The surface this nanobody covers lies largely near the N-terminus of its target, an HTH cro/C1-type domain-containing protein from Rhizobiaceae. A charged tail leads into a helix with exposed hydrophobic side chains, and beside it runs a loop bearing arginine, histidine and tyrosine.

The target sequence: MEKDPSAALIVGQSLRDHLHASGLSTEQLATRLGIKQGAKMMNLITGRHYFPPDLIEAAVEALGIEPNHFTRAVLRQFFSEEAVDYMCKALSNGPPDTPDELADR

The starting nanobody: QVQLQESGGGLVQTGGSLRLSCKASGRTFSIDVMAWSRQAPGKQREFVASINWDSGRTYYSGSVKGRFTVSRDNAKETVYLQMNDLKPEDSAVYYCAAFTDDDGDDPDYIIDYWGRGTQVTVSS

Co-folded model of the target and the binder:
Amino acid sequence: MEKDPSAALIVGQSLRDHLHASGLSTEQLATRLGIKQGAKMMNLITGRHYFPPDLIEAAVEALGIEPNHFTRAVLRQFFSEEAVDYMCKALSNGPPDTPDELADR
Amino acid sequence: QVQLQESGGGLVQTGGSLRLSCKASGRTFSIDVMAWSRQAPGKQREFVASINWDSGRTYYSGSVKGRFTVSRDNAKETVYLQMNDLKPEDSAVYYCAAFTDDDGDDPDYIIDYWGRGTQVTVSS
């Protein structure tokens, strides 16, 4: 798995655009994301730190972000475009439901 | 520890072409990705294109895909942005950036270096 800092820059750009549109301050966003250190929040919005996938839902809710495109952008920090495309395809086919897989639990 | 110098900006007519260059110097072996961003007056800086230094893998914003091409010449430690079919909305200061990983304790921290920028003006 190879990290891609240009994807972190893109996520940061998305956060800044949505902050601007929403009128929230960076401090208000940090509070909603549970980020106590202002420097860490600034690093996320400037793309100097990879955005943690665990915070996707909180960011989407705080800023009203369209969740499909944002989630893909966050995943692109860690996975190739091809891998993200396959993950999205595989998950939309639903969970495995074979009786053998469930019986082996 | 990485210095970047852009060149190639200027005035061009709509539909025209320009090629930007970004010369890297210093600890260039540490560079992971090179990128171009741009900032128009009254707007926030936005990502344009990037290239992985070792693999050559590229990535483009939707607004420039198909019109701009990023490339590299590792022997010259230089990255290029070929801009074709230019439009007035492409007018901006274009910045070159280099990204390196942090040698320190946080593997998710990204060290970035930026050039001074070069003006591109597309006239109607």
């Amino acid at each position: 798995m190879e990290k891609d800092p240009s994807a972190a820059l893109i996520v940061g750009q998305s956060l800044r655009d949505h902050l601007h549109a929403s009128g929230l301050s960076t401090e208000q966003l940090a509070t909603r994301l549970g980020i106590k250190q202002g420097a860490k929040m600034m690093n996320l919005i400037t793309g100097r730190h990879y955005f943690p996938p665990d915070l996707i839902e909180a960011a989407v809710e705080a800023l009203g972000i369209e969740p499909n495109h944002f989630t893909r952008a966050v995943l692109r920090q860690f996975f190739s475009e091809e891998a993200v495309d396959y993950m999205c395809k595989a998950l939309s086919n639903g969970p495995p439901d074979t009786p053998d897989e469930l019986a082996d639990r | 520890q990485v210095q970047l110098q852009e060149s190639g900006g200027g005035l061009v007519q709509t539909g025209g072409s320009l090629r930007l260059s970004c010369k890297a110097s210093g600890r260039t072996f540490s560079i992971d990705v090179m990128a171009w961003s741009r900032q128009a007056p009254g707007k926030q800086r936005e990502f344009v294109a990037s290239i992985n230094w070792d693999s050559g893998r590229t990535y483009y914003s939707g607004s420039v895909k198909g019109r701009f091409t990023v490339s590299r010449d590792n022997a010259k430690e230089t990255v290029y942005l070929q801009m074709n079919d230019l439009k007035p909305e492409d007018s901006a200061v274009y910045y070159c950036a280099a990204f390196t990983d942090d040698d320190g304790d946080d593997p998710d921290y990204i060290i970035d270096y930026w050039g001074r920028g070069t003006q591109v003006t597309v006239s109607s």

Residues are numbered sequentially along each chain, not by an antibody scheme. Every structure and binding effect here is computed rather than measured. Each step changes the nanobody and is compared with the parent, the best design so far.

## Step 1: Valine in CDR1

Would V33L make a stronger or a weaker candidate for binding? Weaker, the prediction suggests. The parent's V33 rests against the target's P5, at the start of the helix. Leucine is also hydrophobic but reaches farther, perhaps too far for this spot. The variant cannot be placed confidently on the target, so the parent stays.

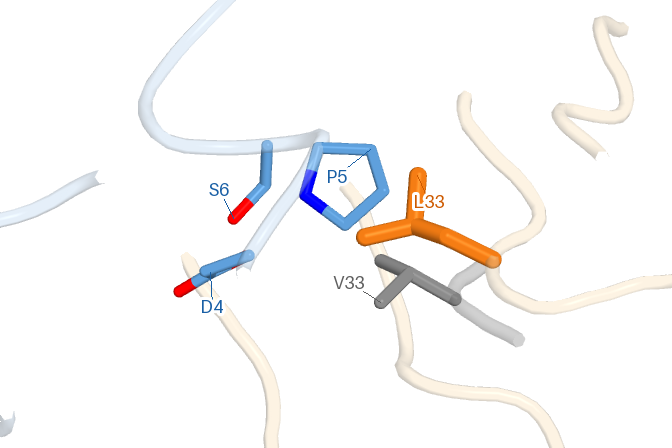
V33L near the target's D4, P5 and S6, with the old side chain in gray, the new one in orange and target residues in blue. Dashes in these pictures mark polar contacts in a single prediction; the description keeps to bonds found in a majority of the models.

## Step 2: Serine in CDR2

What does S50V do to binding? It is predicted to impair it. The nanobody's S50 hydrogen-bonds to the target's S6, and valine has no polar group to take over that job. No reliable binding pose emerges, but the missing bond is a plausible cause. Serine stays.

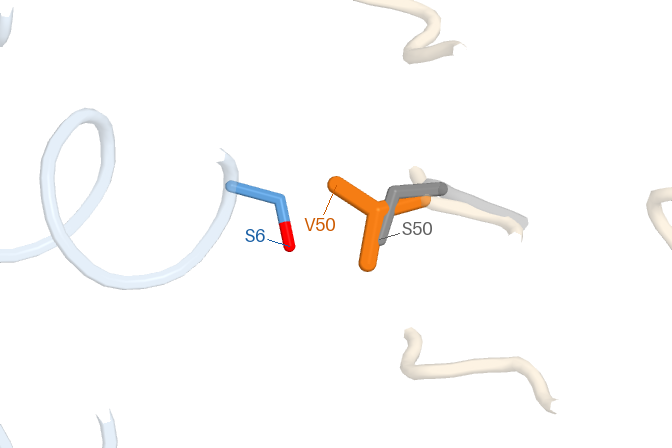
S50V beside the target's S6, with the variant laid onto the parent's pose.

## Step 3: Positions 59, 107 and 112

Does Y59V/P107V/D112W sacrifice binding strength? Yes, predicted strength falls. In the parent, Y59 in CDR2 leans on the target's I10. In CDR3, the backbone of P107 hydrogen-bonds to the target's K3, and D112 forms a salt bridge with its R48. Tryptophan cannot keep that bridge, but with three changes and an uncertain pose, none can be singled out. All are dropped.

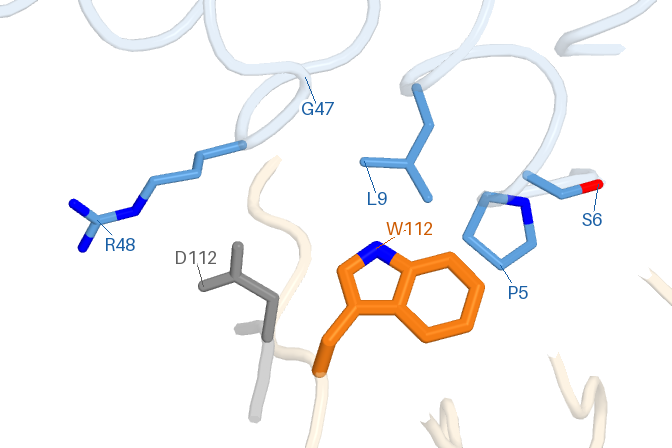
D112W with the target's P5, S6, L9, G47 and R48.

## Step 4: Glycine at 108

Is D108G a stronger or a weaker candidate? Weaker, by the model's estimate. D108 in CDR3 forms a salt bridge with the target's K3, lies against its H49 and Y50, and makes a backbone-to-backbone hydrogen bond with that Y50. Glycine removes the charge and may loosen the loop. The variant finds no dependable pose and is set aside.

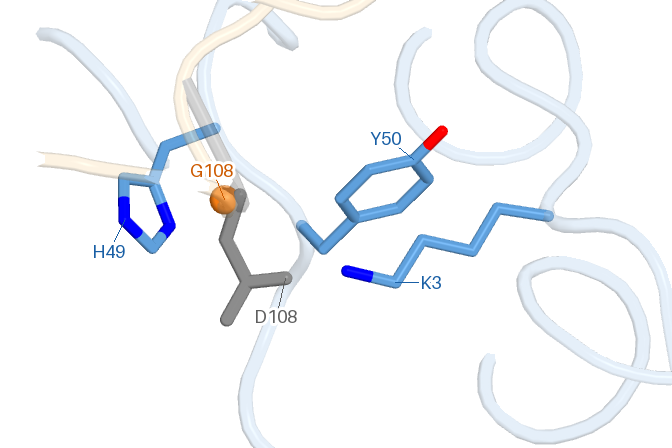
D108G near the target's K3, H49 and Y50.

## Step 5: Phenylalanine at 108

How does D108F affect binding? It impairs predicted binding. A ring could in principle stack with the target's H49 or Y50, but it cannot pair with the charge on K3 as aspartate does. The model offers no trustworthy pose to show any such stacking, and the parent is kept.

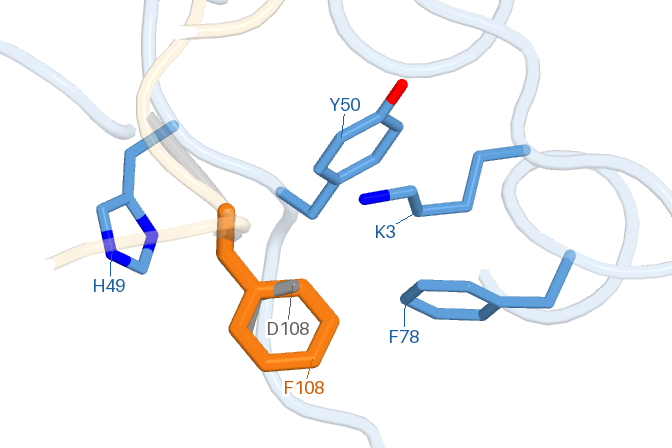
D108F among the target's K3, H49, Y50 and F78.

## Step 6: Positions 59, 99 and 107

Does Y59L/F99W/P107L cost binding strength? Yes, it is expected to. The parent's F99, in CDR3, sits against the target's P5, while Y59 meets I10 and P107 bonds to K3. Tryptophan might crowd the helix, and the leucines remove an aromatic ring and a backbone constraint. The pose is unresolved and the effects inseparable, so none of the changes is kept.

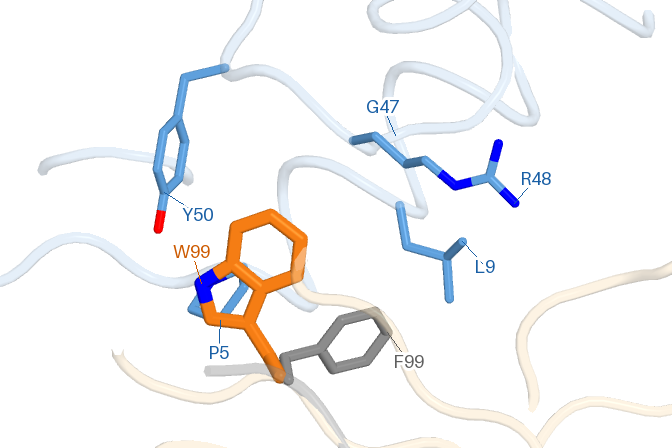
F99W near the target's P5, L9, R48 and Y50, with the variant laid onto the parent's pose.

## Step 7: Serine at 108

Would D108S bind more strongly or more weakly? More weakly, in the prediction. Serine is small and polar, yet it too leaves the placement uncertain. Glycine, phenylalanine and serine differ widely but all lack a negative charge, which suggests that the salt bridge to the target's K3 matters. Aspartate remains.

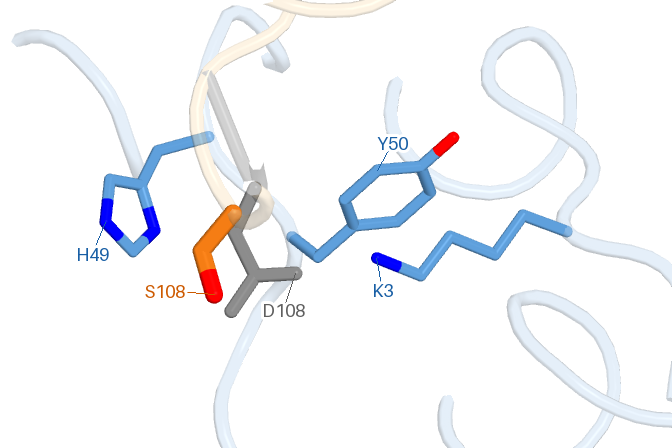
D108S beside the target's K3, H49 and Y50.

## Step 8: Asparagine at 50

What does S50N do to binding? It enhances modelled binding. Like serine, asparagine hydrogen-bonds to the target's S6, but it also nestles against that residue and adds a hydrogen bond to the target's D4. Elsewhere, the nanobody's Y59 gains contact with the target's E81, and F99 with S6.

Set beside the valine result, this suggests that the site suits a polar side chain long enough to reach both partners. The S50N design becomes the parent.

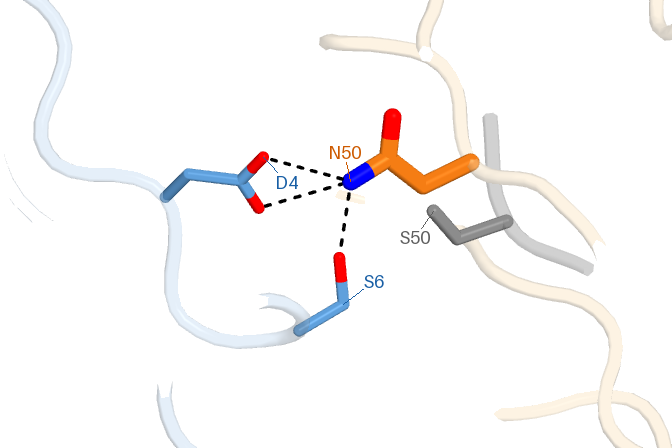
S50N with the target's D4 and S6.

## Step 9: A charge reversal in CDR2

Does R57E give up binding strength? Yes, a great deal is predicted to be lost. The nanobody's R57 only grazes the target's E2 and S80, so its direct contacts do not explain the drop. Glutamate may be repelled by the acidic tail, though there is no credible pose to check. Arginine stays.

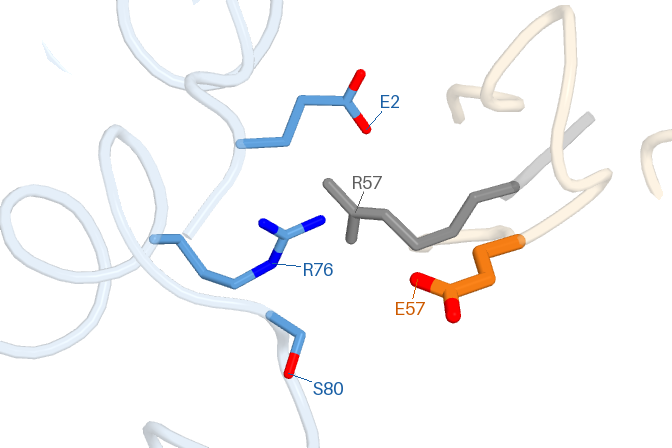
R57E near the target's E2, R76 and S80.

## Step 10: Positions 33, 106 and 112

Is V33L/D106H/D112G a stronger or a weaker candidate? Far weaker, by prediction. The changes disturb V33's contact with the target's P5, the hydrogen bond from D106 in CDR3 to its H49, and D112's salt bridge with its R48. V33L was unfavorable alone, but each change's share here is unknown. The variant has no settled pose and is discarded.

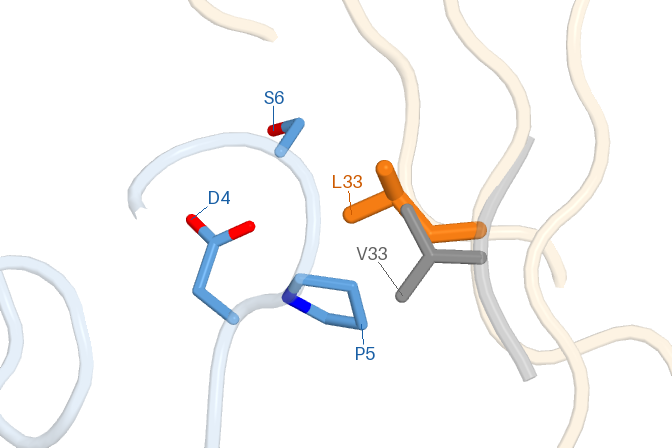
V33L beside the target's D4, P5 and S6.

## Step 11: Positions 33, 50 and 57

How does V33G/N50P/R57T affect binding? It severely impairs computed binding. Glycine leaves no side chain to meet the target's P5, proline cannot reproduce N50's hydrogen bonds to D4 and S6, and threonine removes a positive charge near E2. Any of these could contribute, and the complex is too uncertain to say more. The parent stands.

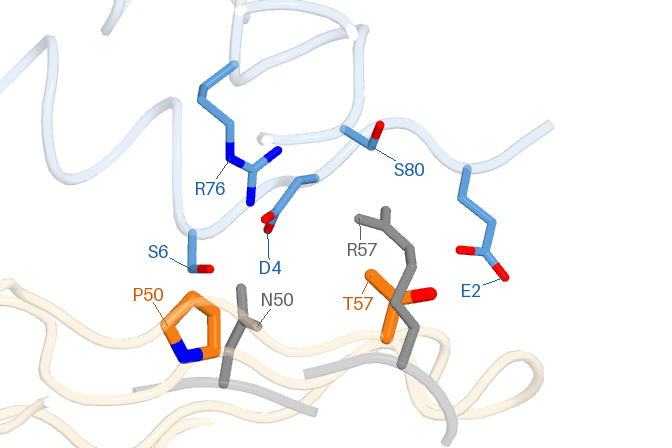
N50P and R57T near the target's E2, D4, S6, R76 and S80, with the variant laid onto the parent's pose.

## Step 12: Positions 57, 59 and 99

Does R57K/Y59V/F99Y sacrifice binding strength? Yes, the predicted loss is large. Lysine keeps the charge at 57, and tyrosine only adds a hydroxyl to the ring that lies on the target's P5 and S6. Valine is much shorter than Y59, which in this parent rests on the target's R76 and E81. With no firm pose, the cause stays open, and all three changes are dropped.

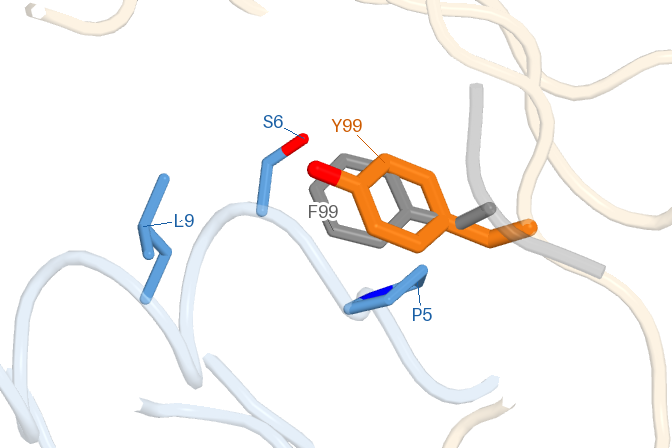
F99Y with the target's P5, S6 and L9.

## Step 13: Tyrosine at 108

Would D108Y make a stronger or a weaker candidate? Much weaker, the model suggests. Tyrosine offers both a ring and a hydrogen-bonding group, but no charge for the target's K3. Like the other replacements here, it yields no convincing pose, strengthening the inference that this position needs its acid. D108 is retained.

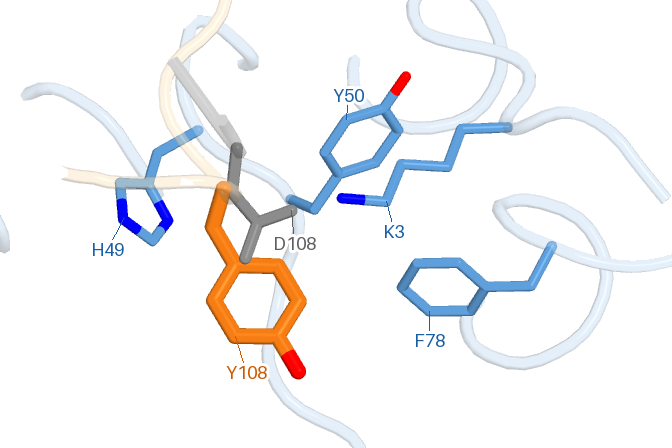
D108Y among the target's K3, H49, Y50 and F78.

## Step 14: Threonine at 107

What does P107T do to binding? It sharply impairs predicted binding. In this parent, P107 only brushes the target's K3, so contacts say little about why the pose becomes uncertain. Proline restricts the backbone, and it may hold CDR3 in a shape that presents D106 and D108 to the target. It stays.

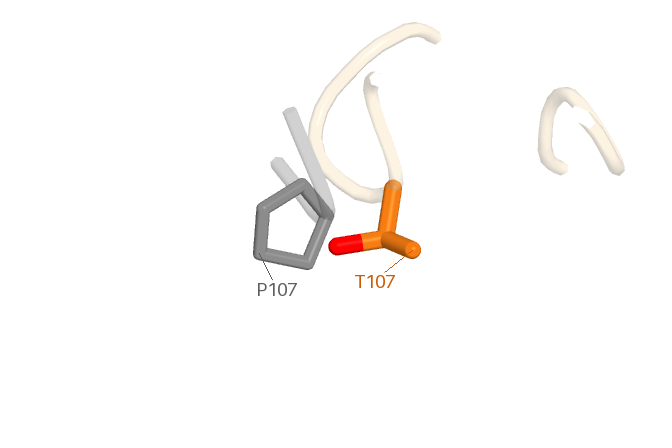
P107T, with no target residue close enough to be drawn.

## Step 15: Glutamine at 106

Does D106Q cost binding strength? Yes, heavily, according to the prediction. The nanobody's D106 hydrogen-bonds to the target's H49. Glutamine can form hydrogen bonds too, but it is longer and neutral, so reach or charge may be what counts. The variant cannot be positioned reliably and is not carried forward.

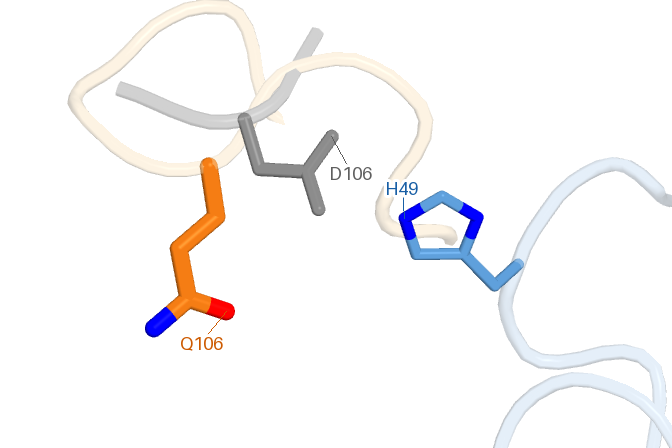
D106Q beside the target's H49.

## Step 16: Lysine at 52

Is N52K a stronger or a weaker candidate? Weaker, in the model. The parent's N52, in CDR2, makes only glancing contact with the target's E2, whereas lysine lies against it and forms a salt bridge. These contacts do not explain the decline. An exposed salt bridge may gain too little to repay the loss of water and flexibility. The change is dropped.

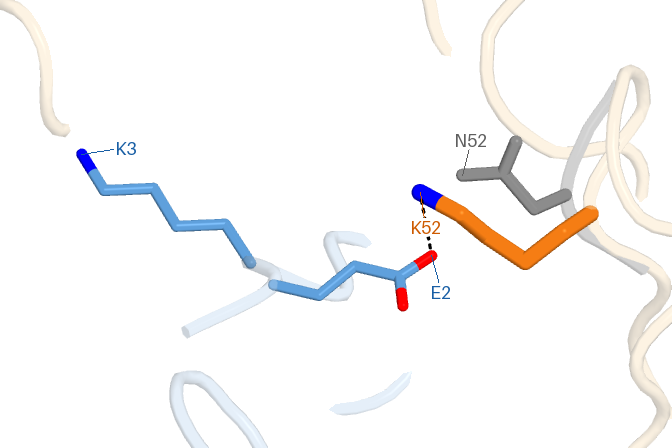
N52K near the target's E2 and K3.

## Step 17: Lysine at 110

How does I110K affect binding? It greatly impairs modelled binding. I110 in CDR3 fits against the target's P5, R48, H49 and Y50, and its backbone hydrogen-bonds to that of R48. Lysine would probably put a positive charge into a snug site beside an arginine. No secure pose is found, and isoleucine stays.

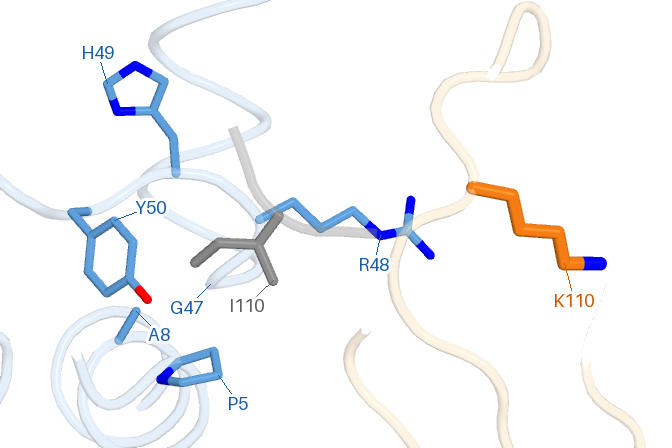
I110K among the target's P5, R48, H49 and Y50, with the variant laid onto the parent's pose.

## Step 18: Positions 52, 59 and 112

Does N52R/Y59K/D112Y sacrifice binding strength? No, predicted strength improves greatly. Where N52 hardly met the target's E2, arginine lies against it, forms a salt bridge and also hydrogen-bonds to the backbone of the target's K3. Lysine at 52 lacked that extra bond, which may matter.

K59 trades tyrosine's contacts with the target's R76 and E81 for a salt bridge to its D4, despite the like charge of R76 nearby. Y112 gives up the salt bridge to the target's R48 but still rests on that residue, while reaching L9 and hydrogen-bonding to the backbone of T46.

Positive charges plausibly suit the acidic tail, and tyrosine a patch that is part hydrophobic and part polar. No variant isolates these changes, so the credit is shared, and all three enter the new parent.

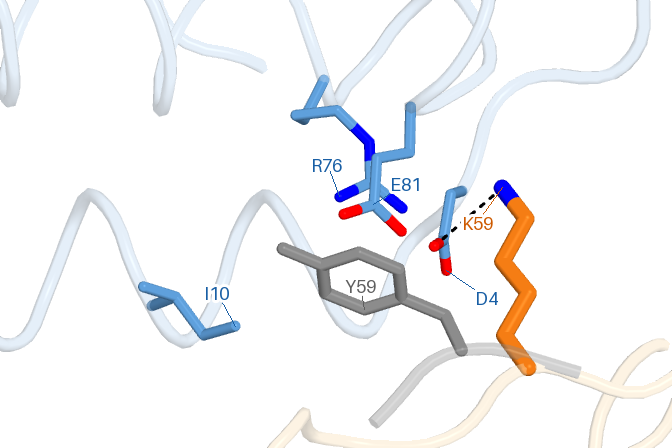
Y59K with the target's D4, I10, R76 and E81.

## Step 19: Serine at 107

Would P107S be a stronger or a weaker candidate? Weaker, the prediction indicates. Proline's faint touch on the target's K3 gives way to no consistent contact. The nanobody's Q44 gains contact with the target's D17, while its Y109 loses contact with N43. As with threonine, a looser CDR3 is a plausible explanation, and proline is kept.

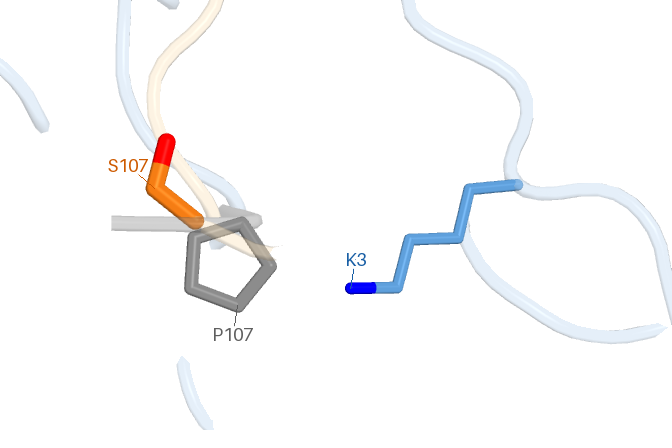
P107S near the target's K3.

## What this target wants

The best design carries S50N/N52R/Y59K/D112Y. Its predicted binding is far better than the starting nanobody's, and its interface is modelled with confidence.

Its sequence: QVQLQESGGGLVQTGGSLRLSCKASGRTFSIDVMAWSRQAPGKQREFVANIRWDSGRTKYSGSVKGRFTVSRDNAKETVYLQMNDLKPEDSAVYYCAAFTDDDGDDPDYIIYYWGRGTQVTVSS

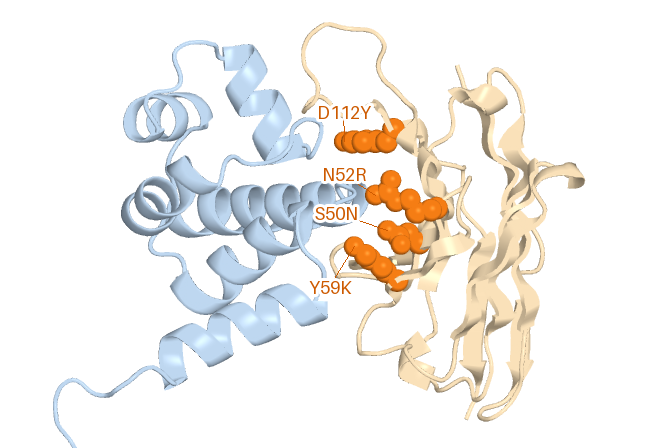
The whole final complex, with the target in pale blue, the nanobody in pale orange and the side chains that differ from the start as orange spheres.

Facing the target's tail and the start of its helix, the predictions favor a polar, positive CDR2. Asparagine at 50 bonds to the target's D4 and S6. Arginine at 52 and lysine at 59 pair with its E2 and D4, though their support comes only as a set with tyrosine at 112. Arginine at 57 is worth keeping despite its slight contact.

Along the helix, they favor hydrophobic cover. The nanobody's V33 and F99 meet the target's P5, while F99, Y112 and framework W114 meet its L9. Framework F47 lies on the target's S6 and I10, and Q44 hydrogen-bonds to its Q13 and D17, although no step varies the framework.

In CDR3, they favor aspartate at 106 for the target's H49, proline at 107, aspartate at 108 for its K3 and isoleucine at 110 for the site between P5 and the loop. The backbones of 108 and 110 pair with that loop, and Y109 rests on the target's N43 and R48.

The predictions argue against leucine at 33, valine at 50, an acid at 57, neutral replacements at 106 or 108, loss of the proline at 107 and lysine at 110. They also caution against adopting a change just because it adds a salt bridge, as lysine at 52 does.